Q: What surface of the target does this binder cover?

A: The target is an HTH hxlR-type domain-containing protein, and the covered surface is mostly helical, with adjoining loops and a little strand. A 75-residue minibinder lays two helices across it.

Q: Here is the target sequence: METTQSTSPQVLSVADCPHRLLLDQIVDKWSVLIMAVLCQQPTRFNAIKRQLEGVTQKALTQSLRRLQRNGIVERKVLDTSPVAVEYSITALGKTLKEPFQAIYAWTLDYLPEVERARAKFDQCQQEKEE

And here is the starting binder: SPAAAALRAARRARLRSRIRALLRFIREYIGDGDDGEEAEEGESPDLAERKRSTMLSYMLEIMIDAFILYDLDNQ

Structure prediction before any mutation:
């Protein structure tokens, strides 16, 4: 498999797929958990950290920065005393709803067919071993 | 309506339960690492694949529940 490179004679590496790099930054465990918290309501850093038991401050900071850099999450300074910072899902972040719903709908529609295929495969493997 | 409020509460509780399940899975099978993608020393390829598949399943279920709840709260 080759990636497209319009001006270079060099062979492109499979690892240089731009959409894969974005997916890695969005579809990872801390990013998904952060988005799940923020889908419930805009939330401050320490409240996110408390809800995500076990996340280190370093991991949470880095994941929020990645999500912010990719436009999925926004950071807002609140006019409170003392000053507070709140994170929320952006309009761009909300566009992730449809892809996730489509994948989920596919599994619901086709699970019986997938289960039949798996059963046929497993039966063939059992008969070969016997 | 009281029915709508009950539905939102039930979905929030389910989302929280699924979040806790993924957090437990991370603690028990992945570890505290920042990236969390590093395979354990001596881990078989089959075990690593099952861990990744389980992680993806949790993430998908959580995102679906989160967006359903978000839509209910923003109608």
């Amino acid at each position: 498999m080759e990636t497209t490179q319009s001006t270079s004679p060099q062979v492109l590496s499979v690892a240089d797929c731009p959409h894969r790099l974005l997916l890695d930054q969005i579809v990872d465990k801390w990013s998904v958990l952060i988005m799940a918290v923020l889908c419930q309501q805009p939330t401050r850093f320490n409240a996110i950290k408390r809800q995500l038991e076990g996340v280190t401050q370093k991991a949470l900071t880095q994941s929020l920065r990645r999500l912010q850099r990719n436009g999925i999450v926004e950071r807002k300074v609140l006019d409170t005393s003392p000053v507070a910072v709140e994170y929320s899902i952006t309009a761009l972040g909300k566009t992730l709803k449809e892809p996730f719903q489509a994948i989920y709908a596919w599994t619901l529609d086709y699970l019986p067919e997938v289960e039949r295929a798996r059963a046929k495969f497993d039966q063939c493997q059992q008969e070969k071993e016997e | 309506s009281p029915a709508a409020a009950a539905l939102r509460a039930a979905r929030r509780a389910r989302l929280r339960s699924r979040i806790r399940a993924l957090l437990r899975f991370i603690r028990e099978y992945i570890g505290d690492g920042d990236d969390g993608e590093e395979a354990e020393e001596g881990e078989s390829p089959d075990l690593a694949e099952r861990k990744r598949s389980t992680m993806l399943s949790y993430m998908l279920e959580i995102m679906i529940d989160a967006f359903i709840l978000y839509d209910l709260d923003n109608q």

What evidence do we have for ranking its mutants?

A: Every structure and outcome is computed, and none has been confirmed by experiment. Each mutant is made from the running best and compared with it.

Q: Before I put D71F on the order sheet, does it hurt binding?

A: Binder D71, in helix 2, forms a salt bridge with target K97. Yes, predicted binding suffers. The phenylalanine lies against target K94 and K97, and binder I68 picks up target Y104, but this packing apparently cannot replace the charge pair.

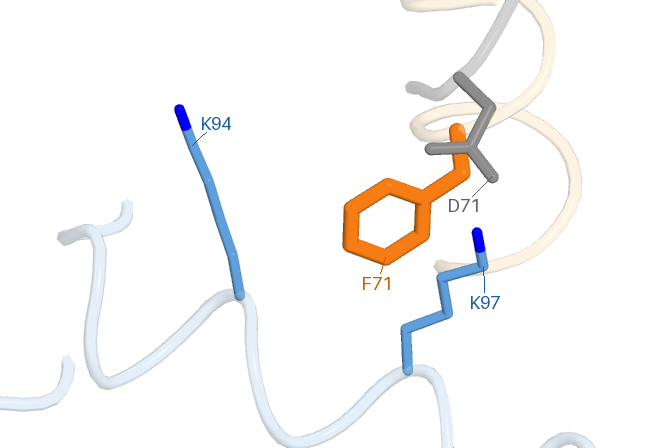
D71F beside target K94 and K97, with the old side chain gray, the new one orange and target residues blue. Each close-up shows one of several predicted models, with close polar atoms joined by dashes; only those that persist from model to model count as bonds in the text.

Q: My colleague thinks F67D binds more poorly than the running best. Is that true?

A: Binder F67, in helix 2, rests against target C39, L96 and K97. The prediction sides with your colleague, by a wide margin. No reliable bound arrangement emerges, probably because aspartate removes a broad nonpolar surface and brings a charge that is costly to bury.

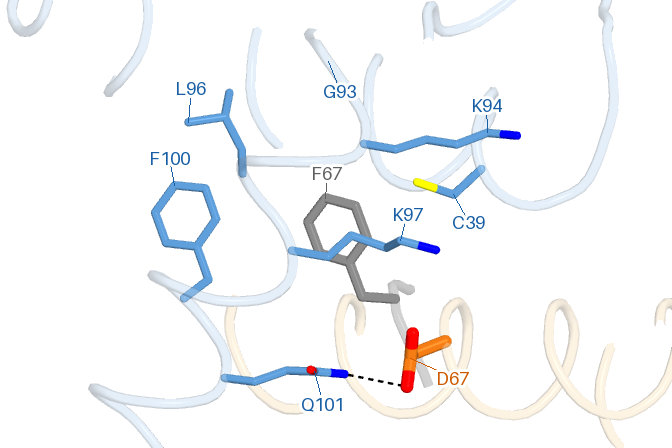
F67D among target residues including C39, L96 and K97.

Q: If I introduce L15S, what happens to binding?

A: Binder L15, in helix 1, leans on target Q40. Predicted binding decreases. Serine hardly reaches Q40, which suggests that leucine's bulk is useful even against a polar partner.

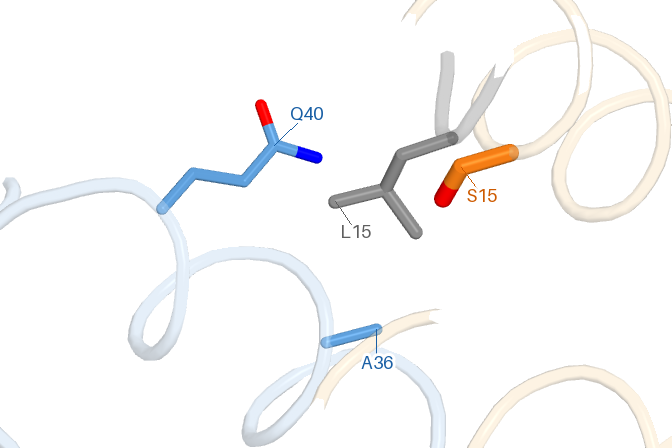
L15S beside target A36 and Q40.

Q: Would F67K strengthen the binder's grip?

A: This replaces the ring lying against target C39, L96 and K97. No, the modelled grip is far weaker, and the binder cannot be placed with confidence. Lysine is long, but its flexible, charged side chain is probably a poor stand-in for a flat hydrophobic ring.

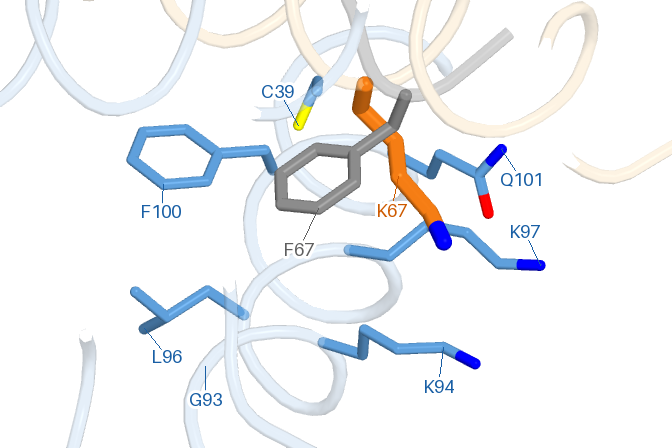
F67K laid onto the earlier design's pose, with target residues including C39, L96 and K97.

Q: Would R16M be a step backward?

A: Binder R16, in helix 1, only grazes target Q40. No, the prediction is more like standing still, so arginine stays. Methionine also just brushes Q40, so neither side chain seems to contribute much.

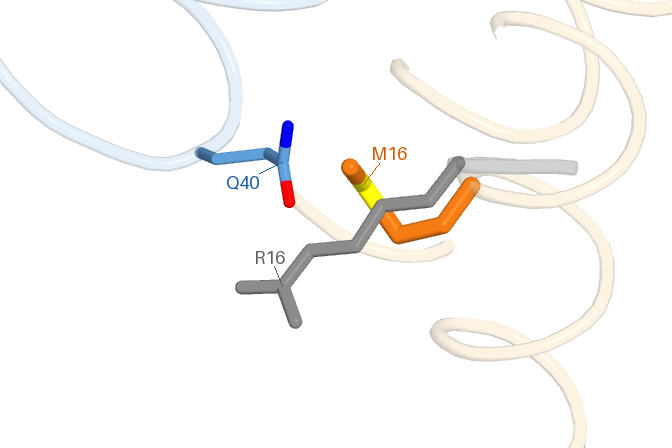
R16M beside target Q40.

Q: What is the net effect of D35G on binding?

A: Binder D35 sits in the loop and has no lasting contact with the target. No net effect is predicted. Glycine skims target K29 and binder F67 gains target G93, but these additions appear too minor to matter.

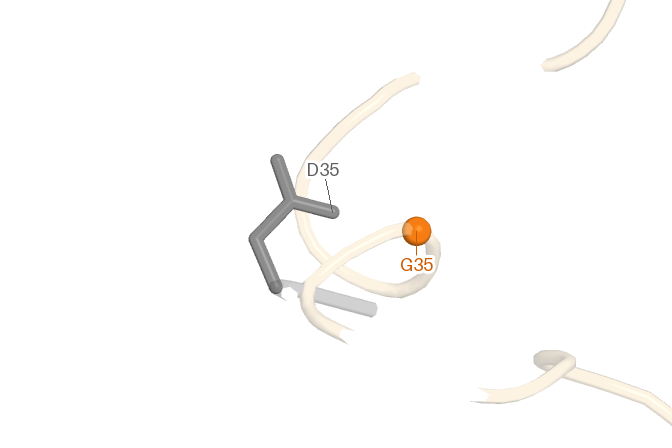
D35G, with the old binder laid onto the new pose.

Q: Before I order I26Y, does it hurt binding?

A: Binder I26, in helix 1, sits against target K29 and W30. Yes, predicted binding suffers badly. There is no dependable pose to inspect, but tyrosine may be too large for the space that isoleucine fills.

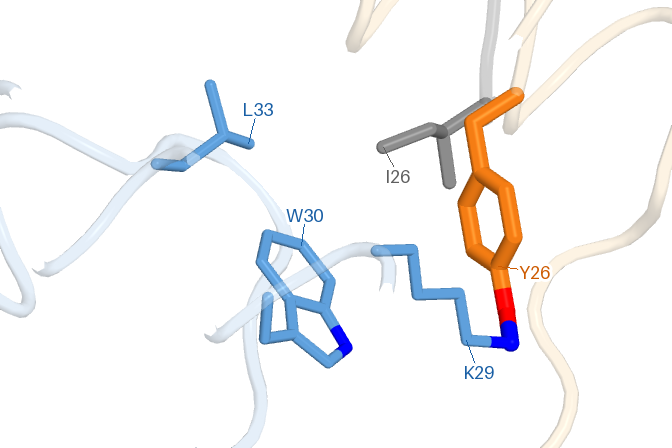
I26Y beside target K29, W30 and L33.

Q: Does R16Q bind more poorly, as my colleague suspects?

A: The binder's arginine makes only glancing contact with target Q40. No, computed binding is comparable, and the starting design remains the running best. Glutamine forms a hydrogen bond to Q40, which may do little more than replace bonds to water.

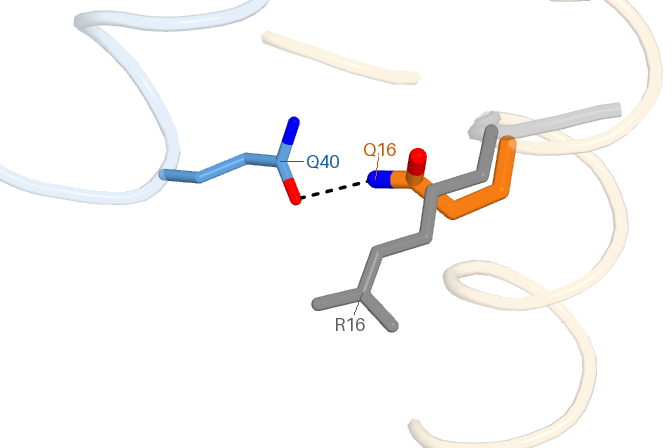
R16Q beside target Q40.

Q: Suppose I introduce R16N. What happens?

A: The comparison is again with an arginine that scarcely meets target Q40. Predicted binding increases, and this mutant becomes the running best. Asparagine hydrogen-bonds to Q40, but so does glutamine, so the bond alone does not explain the gain. The shorter side chain may give up less freedom in forming it.

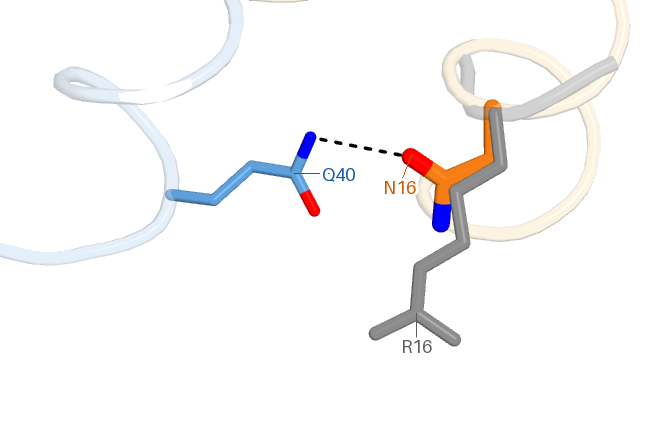
R16N beside target Q40.

Q: Would M63W tighten the grip?

A: Binder M63, in helix 2, nestles among target V32, M35 and F100. No, it is predicted to weaken the grip. Tryptophan keeps those partners and adds the target's I26 and L96, while binder L69 gains target Q40. However, binder L60 loses target I103, so the bulky ring may disturb the neighbouring fit.

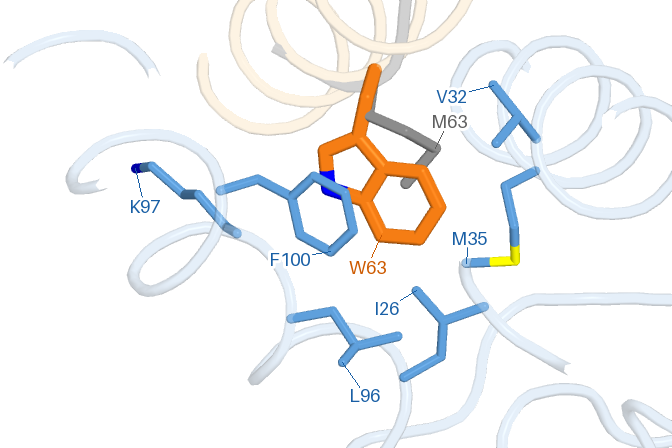
M63W among target residues including V32, M35, L96 and F100.

Q: Would L23A set the binder back?

A: Binder L23, in helix 1, presses against target W30 and L52. Yes, modelled binding worsens sharply. Alanine still touches both, and binder D32 gains target W30, but binder M59 loses target D28 and binder I62 loses target V32. Leucine's volume may help seat both helices.

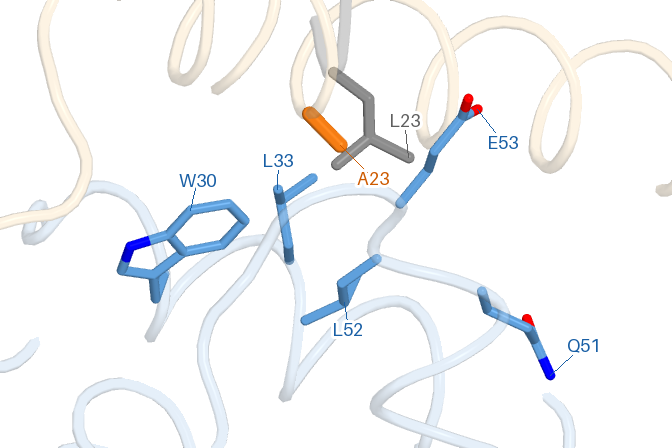
L23A among target residues including W30, L33 and L52.

Q: What is the net effect of altering the running best with I64V?

A: Binder I64, in helix 2, currently contacts target F100 and Y104. A net gain is predicted, so the substitution is carried forward with R16N. Valine keeps both aromatic partners and adds target Q101, while binder L69 meets target Q40. A slightly smaller side chain may let the helix settle more comfortably.

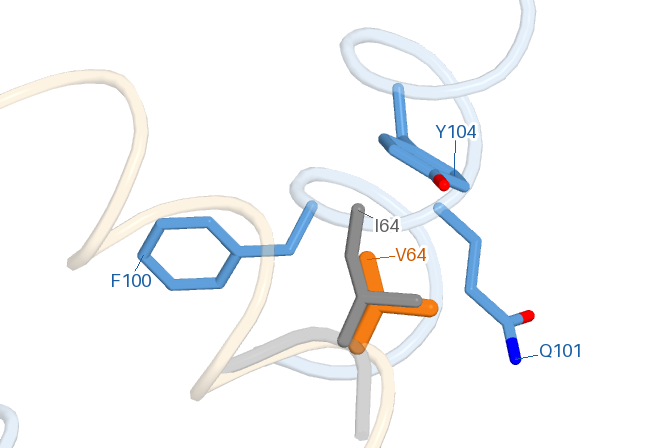
I64V beside target F100, Q101 and Y104.

Q: Before F67V goes on the order sheet, does it harm binding?

A: In the running best, binder F67 spans target C39, G93, K94, L96 and K97. Yes, computed binding suffers greatly. Valine retains only K97, and binder R12 loses target Q40. Together with the aspartate and lysine mutants, this suggests that the site needs both size and nonpolar character.

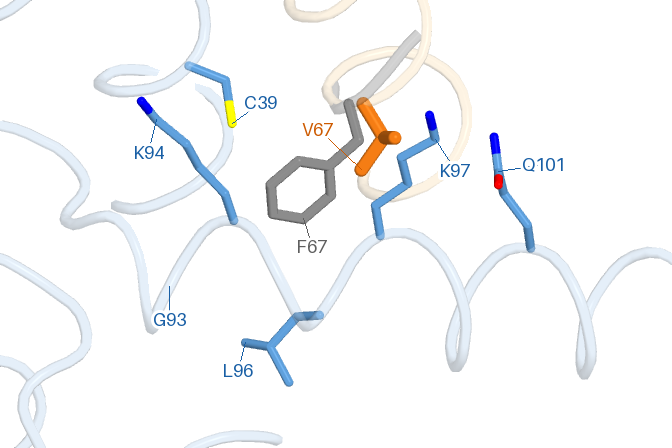
F67V among target residues including C39, G93, K94, L96 and K97.

Q: My colleague expects D73L to bind more poorly. What is your opinion?

A: Binder D73, near the end of helix 2, only brushes target Q40. It is predicted to bind more strongly, and D73L joins the running best. Leucine settles against Q40, so the gain could come from closer contact, removal of the negative charge, or both.

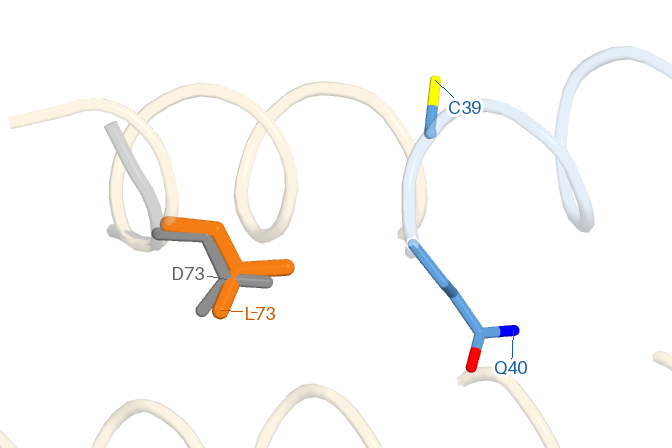
D73L beside target C39 and Q40.

Q: What happens to binding if I introduce D34P?

A: Binder D34, in the loop, now hydrogen-bonds to target T56. Predicted binding stays put, and aspartate is retained. Proline gives up that bond and just grazes target K29, which suggests that the interface depends little on this loop contact.

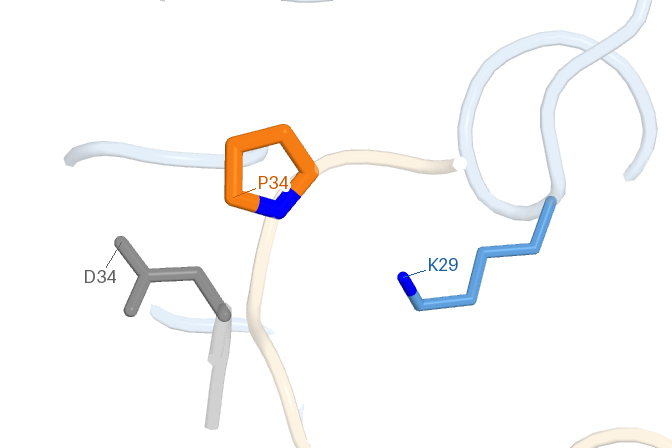
D34P near target K29, with the old binder laid onto the new pose.

Q: Would L23M strengthen the hold on the target?

A: Binder L23 now lies against target W30, L33 and L52. No, modelled binding stays roughly where it is, so leucine remains. Methionine keeps these partners and also reaches target E53. Unlike alanine, it seems large enough to do leucine's job.

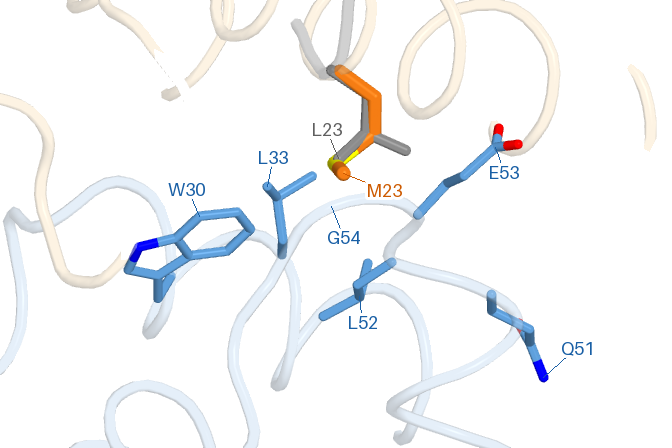
L23M among target residues including W30, L33, L52 and E53.

Q: Would L73N be a step backward?

A: Binder L73 rests on target Q40. No, it is predicted to hold level, and the running best keeps leucine. Asparagine hydrogen-bonds to the backbone of Q40. Since both outrank aspartate, an uncharged side chain that engages Q40 may matter more than hydrophobicity.

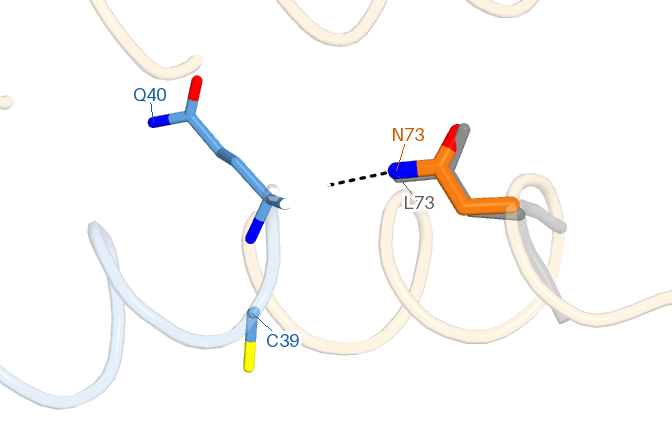
L73N beside target C39 and Q40.

Q: On balance, what does L15T do to binding?

A: Binder L15 lies alongside target Q40. A large net loss is predicted, with no trustworthy placement of the binder. Like serine, threonine is shorter and more polar than leucine. Its branching near the backbone may also unsettle the helix, though there are no reliable contacts to explain the larger drop.

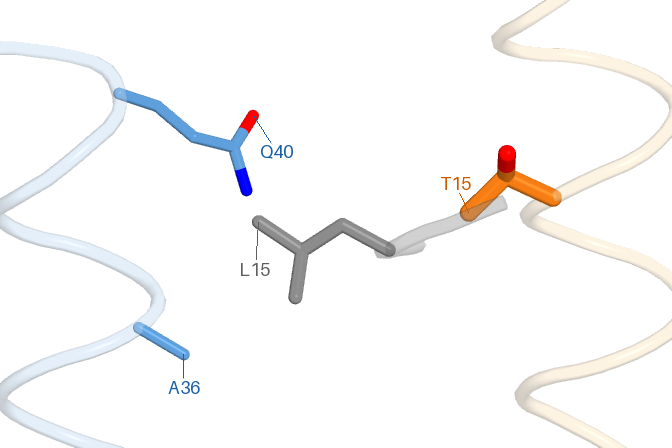
L15T laid onto the earlier design's pose, beside target A36 and Q40.

Q: Before I add L22F to the order, does it hurt binding?

A: Binder L22, in helix 1, meets target L33. Yes, predicted binding suffers severely, and the bound arrangement becomes uncertain. Both side chains are hydrophobic, so the likely trouble is the size and shape of the rigid ring.

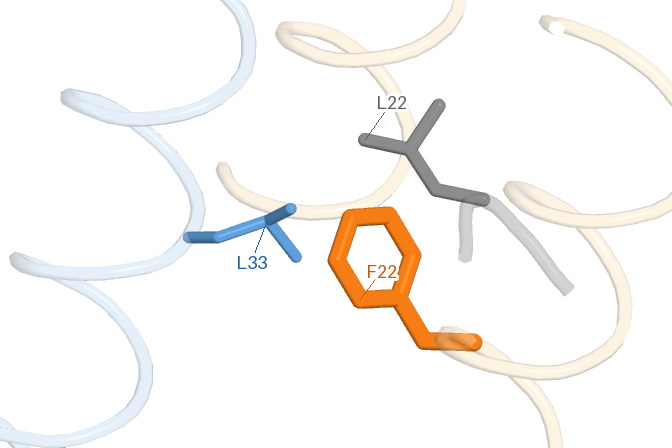
L22F laid onto the earlier design's pose, beside target L33.

Q: Which design ranks highest overall?

A: The R16N/I64V/D73L mutant, which has a confidently modelled interface and is predicted to bind far better than the start. Its sequence is: SPAAAALRAARRARLNSRIRALLRFIREYIGDGDDGEEAEEGESPDLAERKRSTMLSYMLEIMVDAFILYDLLNQ

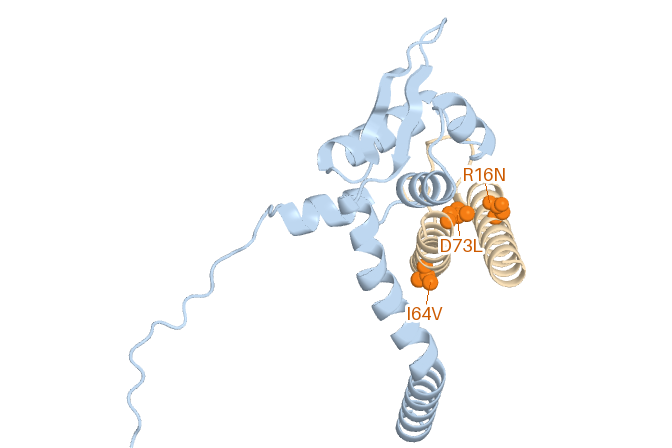
The whole final complex, with the target pale blue, the binder pale orange and the R16N/I64V/D73L side chains as orange spheres.

Q: So what does this target want from a binder?

A: The predictions favor closely fitted hydrophobic side chains on both binder helices. On helix 1, that means leucine at 15 against target Q40, leucine at 22 against target L33, leucine or methionine at 23 against target W30 and L52, and isoleucine at 26 against target K29 and W30. On helix 2, they favor methionine at 63 among target V32, M35 and F100, a compact valine at 64 against target F100 and Y104, and phenylalanine at 67 across target C39, L96 and K97.

Around that core, they favor aspartate at binder position 71 to pair with target K97, with asparagine at 16 and leucine or asparagine at 73 to engage target Q40. Binder loop positions 34 and 35 tolerate the substitutions tried. The changes to avoid in the binder, by these predictions, are bulky aromatics at 22, 26 or 63, small polar residues at 15, alanine at 23, a small or charged residue at 67, and loss of the salt bridge at 71.